Student: The target is the HTH iclR-type domain-containing protein from Opitutae: MEIKCSSDRVEASAPALERGLRLLQLLEGHSSMSLDQISRQLETPKASTLRLLATLEQMGIVRKIPEKRYQALFRLQPLQSPIERFRDSLKARMTMLVASTDCTVEWYEPTCDGMQLIHQTNPETELCVQARPGFLRDWHTELEAVICVGHAFASQAPPLKKSQHYTANGILCPIDREEIQKRIRHAKSQQTAYDLPFNSNGVRRFAAAAFDPDDLSFLGVLAVAEVYHFSRANEPEFIIQSLTQTLKQ

The starting nanobody is: QVQLQESGGGLVQAGGSLRLSCTASGRTDRTKYMGWFRQAPGKDREFVAAILPEEGITDNAGSVKGRFTISRDNAKNTVYLQMNSLKPEDTAVYYCAAKLRPVTYDDPRRFYWGQGTQVTVSS

Computed backbone of the complex, before any changes:
């Protein structure tokens, strides 16, 4: 990234600050540069250039290396948005959660149309849930764990008057309006939900709401997607505790 | 199958340090997750720290973050829990846990547990 000025050359209010930042940007593009090279490219006398370098070296931003050369230790970069920082911080944690649960781990973010799968990490098991990034769980079709948490916290979620769930026999049934509200209130109080017994694909999902650590705004839903087997299913409390621990980091 | 042996527990004053060790034997080539859990009297077993030995990824419970460090020596099939700035509330039996890469004859969700080692922090 480069620092831009107006189309005409306009002297900065603090020319030394501008030159120092341009020096750092210049060094970023090279493994190292000599004083002469820097002075020439900055169009700044060697004495002034040396003072800038001395200041940056004092600050630990630049270092001097053999042969009278200088190397940047930092670069200018736009700050990541809060959601981008959160996504990056979550990747290693999702890998850990997969290892502890042997289940697919999914990260969803709210949209106007539903909860969208952004990222997933798969286990090494022979049978696992494989969703596709970009997959959308719409707000209305099925009140499964991710959507339930979404309705509890996402401002994008419309009011929910009708929905469906799968019974243990695999039959798709309407959910009573009172039961819909009960499930959403429960998810709001617990910040979690999970499928009872499973959703449309024989998957039991466990979902937990994630919040920005600084402003506590809702960011999305972390989910564990278990291929359900009646004799080998995890205890729900184990998975919920694992999700909660993962998000508290 | 894998067997886990903990060591390094004991009695220590508040503010002190201990290092726990957990050595794995048996099918150690398939160990993908190793961690520490603890259980104080009358309380549920709780997560403390974990490491993925191959990846080097670590995780710590919030209550011990900044005080406890998990590390590994893959050549010795051993993980360590360095516990610093110990508090009386850290008093518990500490258990090593592991999970293996799945094979068809094993339950892929099974944790393997050590016998536990007592850590007591006196005020």
């Amino acid at each position: 990234m480069e620092i831009k000025c107006s189309s005409d050359r306009v002297e900065a209010s603090a020319p030394a600050l501008e030159r120092g930042l341009r020096l750092l940007q210049l060094l970023e593009g090279h493994s190292s540069m000599s004083l002469d090279q820097i002075s020439r490219q900055l169009e700044t006398p060697k004495a002034s250039t040396l003072r800038l370098l001395a200041t940056l070296e004092q600050m630990g931003i630049v270092r001097k290396i053999p042969e009278k050369r200088y190397q940047a230790l930092f670069r200018l970069q736009p700050l990541q948005s809060p959601i981008e920082r959160f996504r990056d911080s979550l990747k290693a944690r999702m890998t850990m959660l997969v290892a502890s649960t042997d289940c697919t781990v999914e990260w969803y973010e709210p949209t106007c149309d539903g909860m969208q799968l952004i990222h997933q990490t798969n286990p090494e098991t022979e049978l696992c849930v494989q969703a596709r990034p970009g997959f959308l769980r719409d707000w209305h079709t099925e009140l499964e764990a991710v959507i339930c948490v979404g309705h509890a916290f996402a401002s994008q979620a419309p009011p929910l008057k009708k929905s469906q769930h799968y019974t243990a026999n695999g039959i798709l049934c309407p959910i009573d309006r009172e039961e819909i509200q009960k499930r959403i209130r429960h998810a709001k109080s617990q910040q979690t939900a999970y499928d009872l017994p499973f959703n449309s694909n024989g998957v039991r999902r466990f979902a937990a709401a994630a919040f920005d650590p600084d402003d506590l705004s809702f960011l999305g839903v972390l989910a564990v997607a278990e291929v359900y087997h009646f004799s080998r299913a995890n205890e729900p409390e184990f998975i919920i505790q694992s999700l909660t621990q993962t998000l508290k980091q | 199958q894998v067997q886990l042996q903990e060591s390094g527990g004991g009695l220590v004053q508040a503010g002190g340090s201990l290092r726990l060790s957990c050595t794995a034997s048996g099918r150690t080539d398939r160990t993908k997750y190793m961690g520490w859990f603890r259980q104080a009297p009358g309380k549920d077993r709780e997560f403390v720290a974990a490491i993925l030995p191959e990846e080097g990824i670590t995780d710590n419970a919030g209550s011990v973050k900044g005080r406890f460090t998990i590390s590994r020596d893959n050549a010795k099939n051993t993980v360590y829990l360095q516990m610093n700035s110990l508090k009386p509330e850290d008093t518990a039996v500490y258990y090593c846990a592991a999970k293996l890469r799945p094979v068809t004859y094993d339950d892929p969700r099974r944790f393997y547990w050590g016998q536990g080692t007592q850590v007591t922090v006196s005020s």

Tutor: Every structure and binding outcome here comes from computational prediction, not measurement.

Student: Numbering the nanobody sequentially, what does p.Tyr33Met/p.Tyr105Pro do?

Tutor: It is predicted to be strongly deleterious, and no reliable pose emerges. Tyr33 in CDR1 lies against the target's helical Met96, Ala99 and Ser100, and flexible methionine may cover them less well than a flat ring. Tyr105 has no stable contact, but proline could distort CDR3.

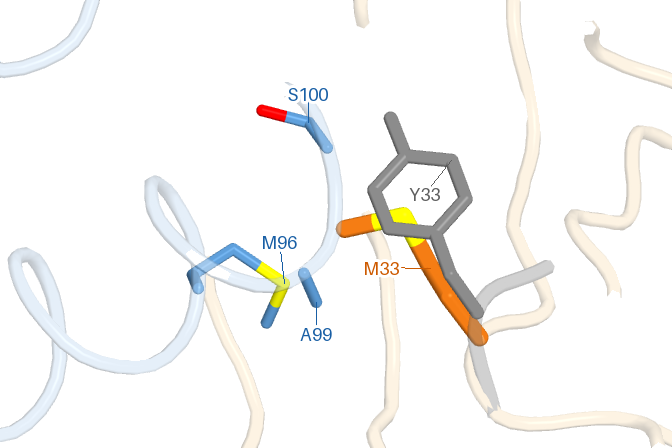
p.Tyr33Met beside target Met96, Ala99 and Ser100, with the old side chain gray, the new orange and target residues blue. Only one of the repeated predictions is pictured each time, with dashes for its possible hydrogen bonds; the text counts only contacts that most of the models share.

Student: And p.Ala50Val/p.Arg109His?

Tutor: Predicted binding is greatly reduced, with placement uncertain. Ala50 in CDR2 sits against target Met96, where branched valine may not fit. Arg109 in CDR3 touches target Asn234 and hydrogen-bonds to the backbone of Arg232, which shorter histidine might not reach.

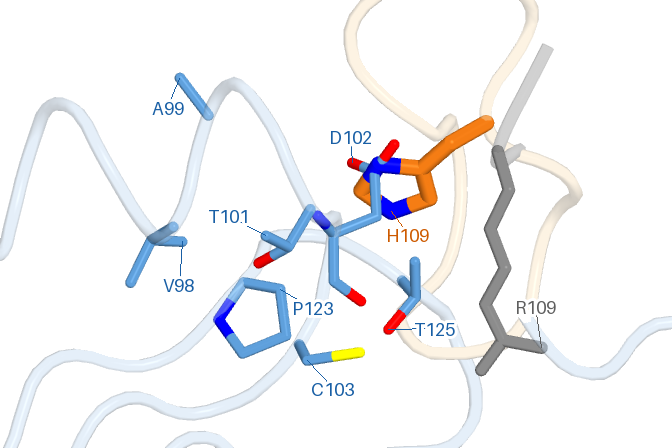
p.Arg109His overlaid on the earlier pose, near target Asp102 and Thr125.

Student: What about p.Leu52Tyr/p.Arg109Leu?

Tutor: The modelled interaction gets much weaker, leaving no trustworthy pose. Leu52 in CDR2 nestles against target Thr95, Met96 and Ala99, where tyrosine may be too bulky. Leucine's side chain also cannot make Arg109's hydrogen bond.

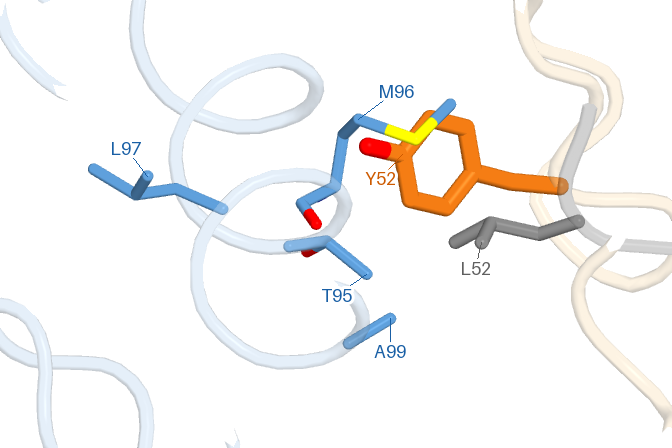
p.Leu52Tyr overlaid on the earlier pose, beside target Thr95, Met96 and Ala99.

Student: How does p.Asp59Gly/p.Asp106Tyr fare?

Tutor: Predicted binding is improved, making this the incumbent. Asp59 in CDR2 touches target Met96 and hydrogen-bonds to Gln249, whereas glycine only grazes them. In CDR3, Asp106 brushes target Arg232, and tyrosine finds no stable partner. Binder Phe111 gains target Ser100, but Asn60 loses its backbone bond to target Gln245, and Pro102 leaves target Thr125. These contacts do not explain the gain.

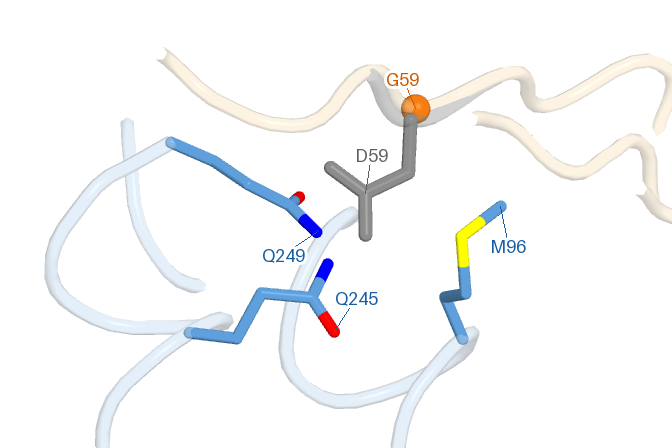
p.Asp59Gly with target Met96, Gln245 and Gln249.

Student: On that background, what does p.Tyr33Phe/p.Ala50Leu do?

Tutor: It is predicted to weaken binding sharply, and the pose becomes unreliable. Both binder positions face target Met96. Phenylalanine keeps the ring but drops the hydroxyl, while leucine, like valine earlier, may crowd alanine's space. Either could be responsible.

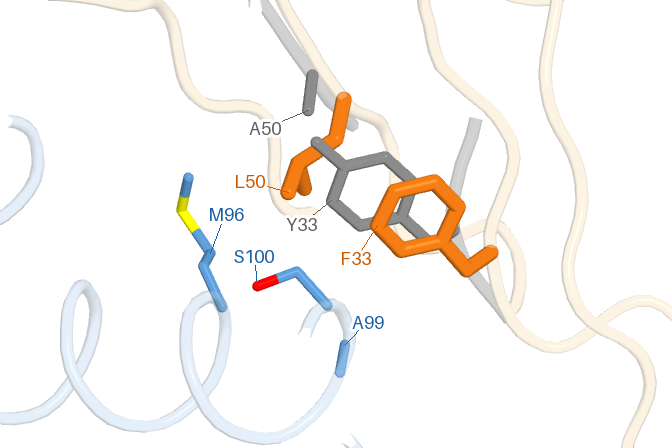
p.Tyr33Phe/p.Ala50Leu with target Met96, Ala99 and Ser100.

Student: And p.Tyr33Pro/p.Val103Glu?

Tutor: Predicted binding is heavily reduced, with no dependable pose. Proline removes the ring covering the target helix and constrains the binder backbone. Val103 in CDR3 has no lasting contact, though glutamate may be unwelcome near the target's acidic loops.

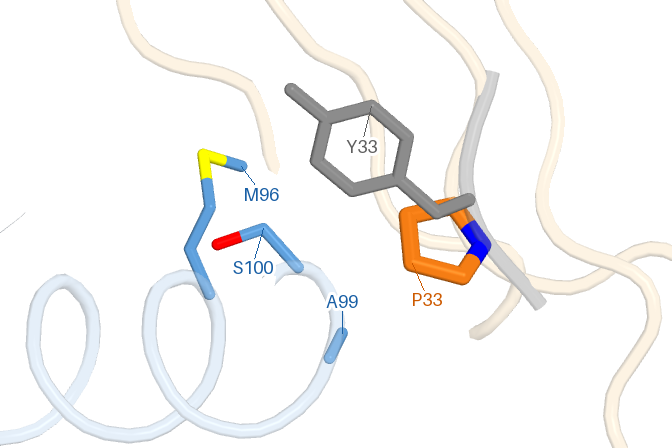
p.Tyr33Pro overlaid on the earlier pose, beside target Met96, Ala99 and Ser100.

Student: What happens with p.Tyr33Asn/p.Leu52Met?

Tutor: The modelled interaction becomes far weaker, and placement is doubtful. Both original residues cover target Met96 and Ala99. Small, polar asparagine probably shields them poorly, while methionine stays hydrophobic but lacks leucine's branched shape.

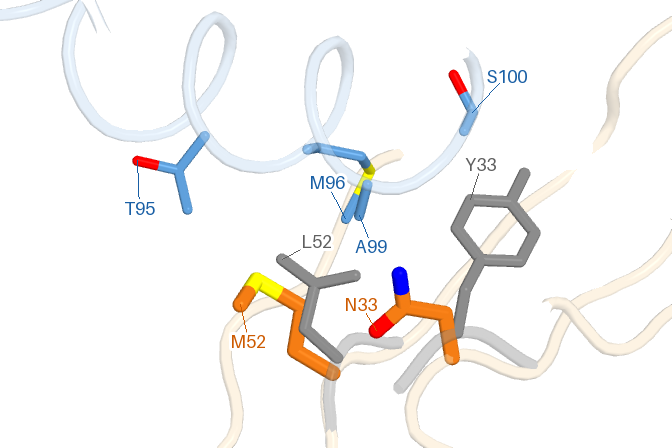
p.Tyr33Asn/p.Leu52Met overlaid on the earlier pose, beside target Thr95, Met96, Ala99 and Ser100.

Student: What about p.Ile57Trp/p.Tyr106Val?

Tutor: That pair is predicted to be severely deleterious, without a credible pose. Ile57 in CDR2 rests on target Ala92 and Thr95, where tryptophan may be too large. Binder Tyr106 has no stable contact to lose, though valine could alter the loop's shape.

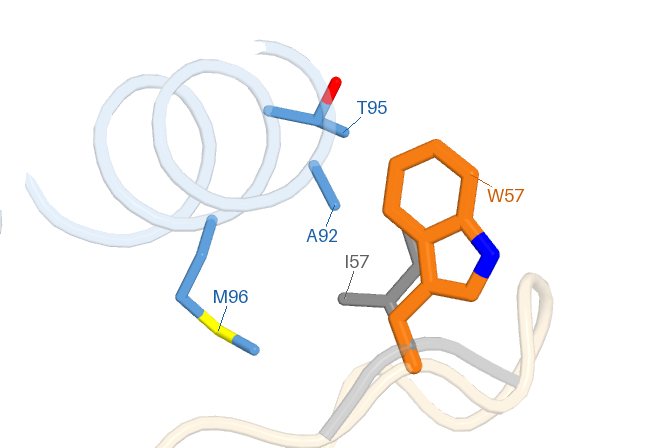
p.Ile57Trp with target Ala92, Thr95 and Met96.

Student: How does p.Tyr33Phe/p.Leu52Phe/p.Tyr105Asp do?

Tutor: Predicted binding is greatly reduced, and no pose can be trusted. The phenylalanines reshape the surface that meets target Met96 and Ala99. In the incumbent, Tyr105 now leans on target Arg232 and makes a backbone hydrogen bond to it. Aspartate might pair with arginine, but sacrifices the ring's packing.

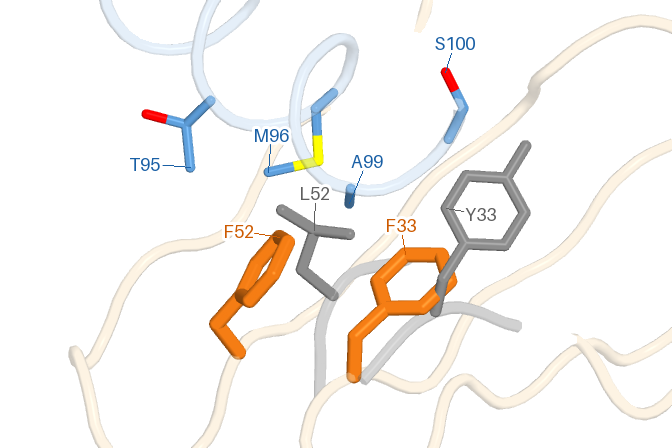
p.Leu52Phe and p.Tyr33Phe with target Thr95, Met96, Ala99 and Ser100.

Student: And p.Thr104Ser/p.Asp107Lys?

Tutor: The modelled interaction gets stronger, so both replacements join the incumbent. Neither original CDR3 residue has a stable contact. Ser104 skims target Thr125 and Glu126, while Lys107 stays unengaged. Binder Pro102 now meets target Asp102 and Thr125, and Tyr105 gains a backbone hydrogen bond to target Glu126, although Lys32 loses its salt bridge to target Asp102. Smaller serine may let the loop settle, or the charge reversal may suit this acidic region.

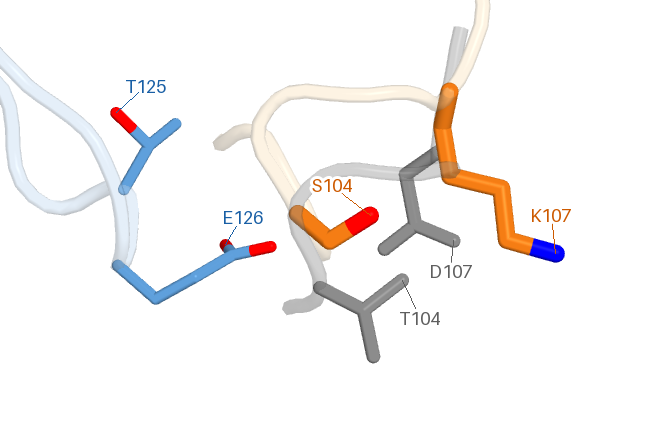
p.Thr104Ser/p.Asp107Lys with target Thr125 and Glu126.

Student: What does p.Ser104Arg/p.Arg109Phe do?

Tutor: It is predicted to weaken binding. Arg104 loses serine's light contacts. Phe109 presses on target Asp102, which Arg109 by now only grazes, and on Thr125, while binder Lys32 regains its salt bridge. However, binder Pro102 leaves target Asp102, and Tyr105 loses both its packing on target Leu127 and its backbone bond to Glu126. The larger residue at 104 may unseat CDR3, or the new ring may suit an acidic partner poorly.

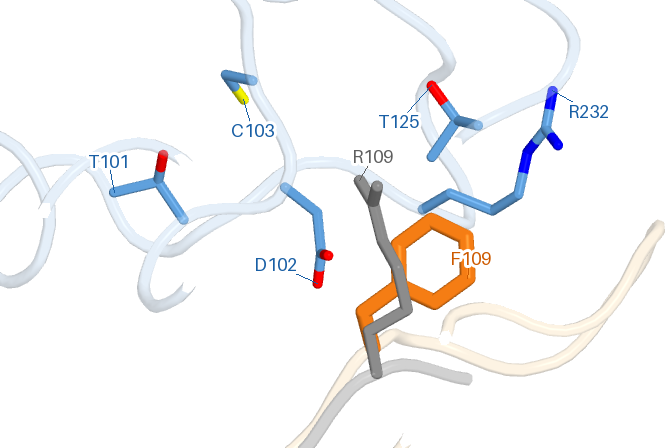
p.Arg109Phe with target Asp102, Thr125 and Arg232.

Student: What about p.Lys32Arg/p.Tyr105Phe/p.Arg109Asn?

Tutor: This variant is predicted to be beneficial and becomes the incumbent. In CDR1, Lys32 touches target Ala99 and now pairs with Glu124, whereas arginine merely brushes Thr95 and Ala99. Phe105 gives up tyrosine's hydroxyl bonds and its packing on target Arg232, but keeps backbone bonds to Glu126 and Arg232. Its ring stays on target Leu127 and Val227 and adds Thr125 and His229, a plausible home for a nonpolar group.

Asn109 hydrogen-bonds to target Asp102, as a short amide readily can. Binder Pro102 leaves that aspartate, while Tyr106 gains target Glu126. No single replacement can be credited.

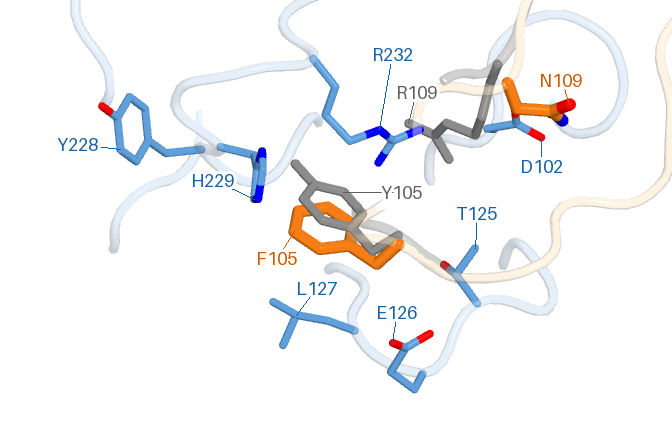
p.Tyr105Phe and p.Arg109Asn with target Asp102, Thr125, Glu126, Leu127, His229 and Arg232.

Student: How does p.Tyr33Phe/p.Gly59Ile/p.Ser104Lys fare?

Tutor: Predicted binding is sharply reduced. Phe33 keeps target Met96 and Ser100 but loses Ala99. Ile59 reaches target Ala92, Arg93, Met96 and Gln249, far more than glycine does, so extra contact is no guarantee. The incumbent's Ser104 hydrogen-bonds to target Glu126, which lysine hardly reaches despite its opposite charge, and binder Tyr106 loses Glu126 too. As with arginine, length may be the problem at 104.

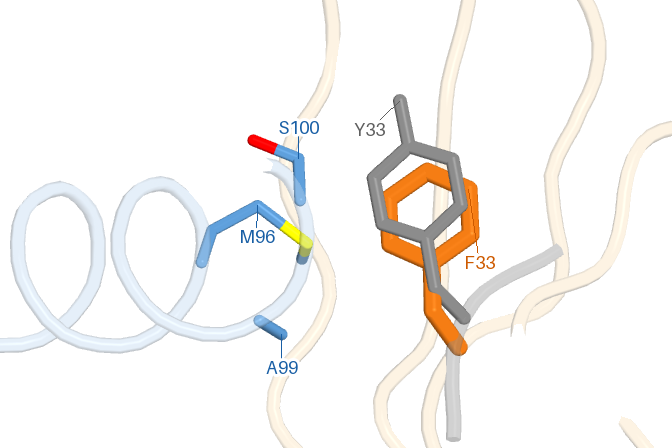
p.Tyr33Phe with target Met96, Ala99 and Ser100.

Student: And p.Lys99Arg/p.Pro102Met/p.Phe105Gly?

Tutor: The modelled interaction gets much weaker. In CDR3, Arg99 preserves lysine's salt bridge to target Asp102, its packing on Ser100 and its bond to that serine's backbone. Met102 keeps target Thr125 and adds Asp102, but lacks proline's rigidity. Gly105 loses all the ring's packing and the backbone bonds, only grazing target Arg232, while binder Ser104 and Tyr106 let go of target Glu126. Removing the ring is the likeliest cause, though it is not isolated.

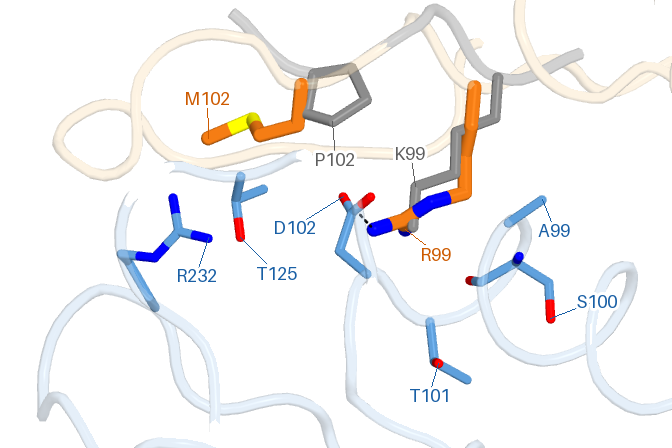
p.Lys99Arg and p.Pro102Met with target Ser100, Asp102 and Thr125.

Student: Which design is best overall?

Tutor: The one carrying p.Lys32Arg/p.Asp59Gly/p.Thr104Ser/p.Tyr105Phe/p.Asp106Tyr/p.Asp107Lys/p.Arg109Asn. Its predicted binding is greatly improved over the start, and its interface is modelled with confidence.

Its sequence is: QVQLQESGGGLVQAGGSLRLSCTASGRTDRTRYMGWFRQAPGKDREFVAAILPEEGITGNAGSVKGRFTISRDNAKNTVYLQMNSLKPEDTAVYYCAAKLRPVSFYKPNRFYWGQGTQVTVSS

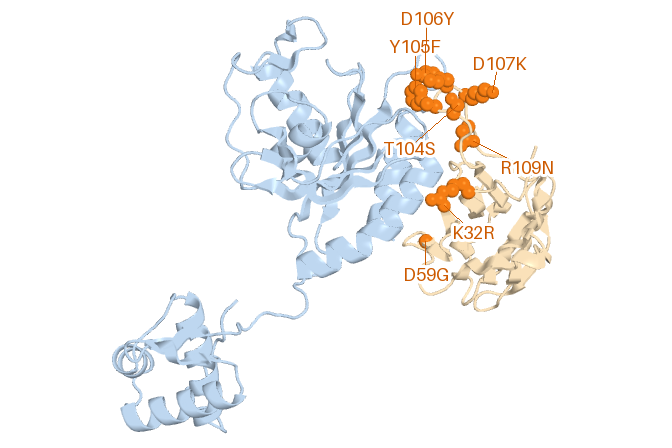
The whole final complex, with the target pale blue, the binder pale orange and side chains differing from the start as orange spheres.

Student: What does this target want from a binder?

Tutor: The predictions favor a close fit over the target helix from Ala92 to Ser100, supplied by binder Tyr33, small Ala50, and aliphatic Leu52 and Ile57. Binder Phe47 and Phe111 add aromatic packing on target Gln245 and Phe238, respectively.

In CDR3, they favor positive Lys99 and Arg101 opposite target Asp102 and Glu124, with short, polar Asn109 and Ser104 bonding to target Asp102 and Glu126. Position 105 suits an aromatic ring against target Leu127, Val227 and His229, flanked by binder Pro102 and Tyr106.

They argue against replacing binder Tyr33, adding bulk at 50, 52, 57 or 59, putting long basic residues at 104, or removing the ring at 105. Since replacements always come in groups, these are patterns across variants, and each position's own effect remains an inference.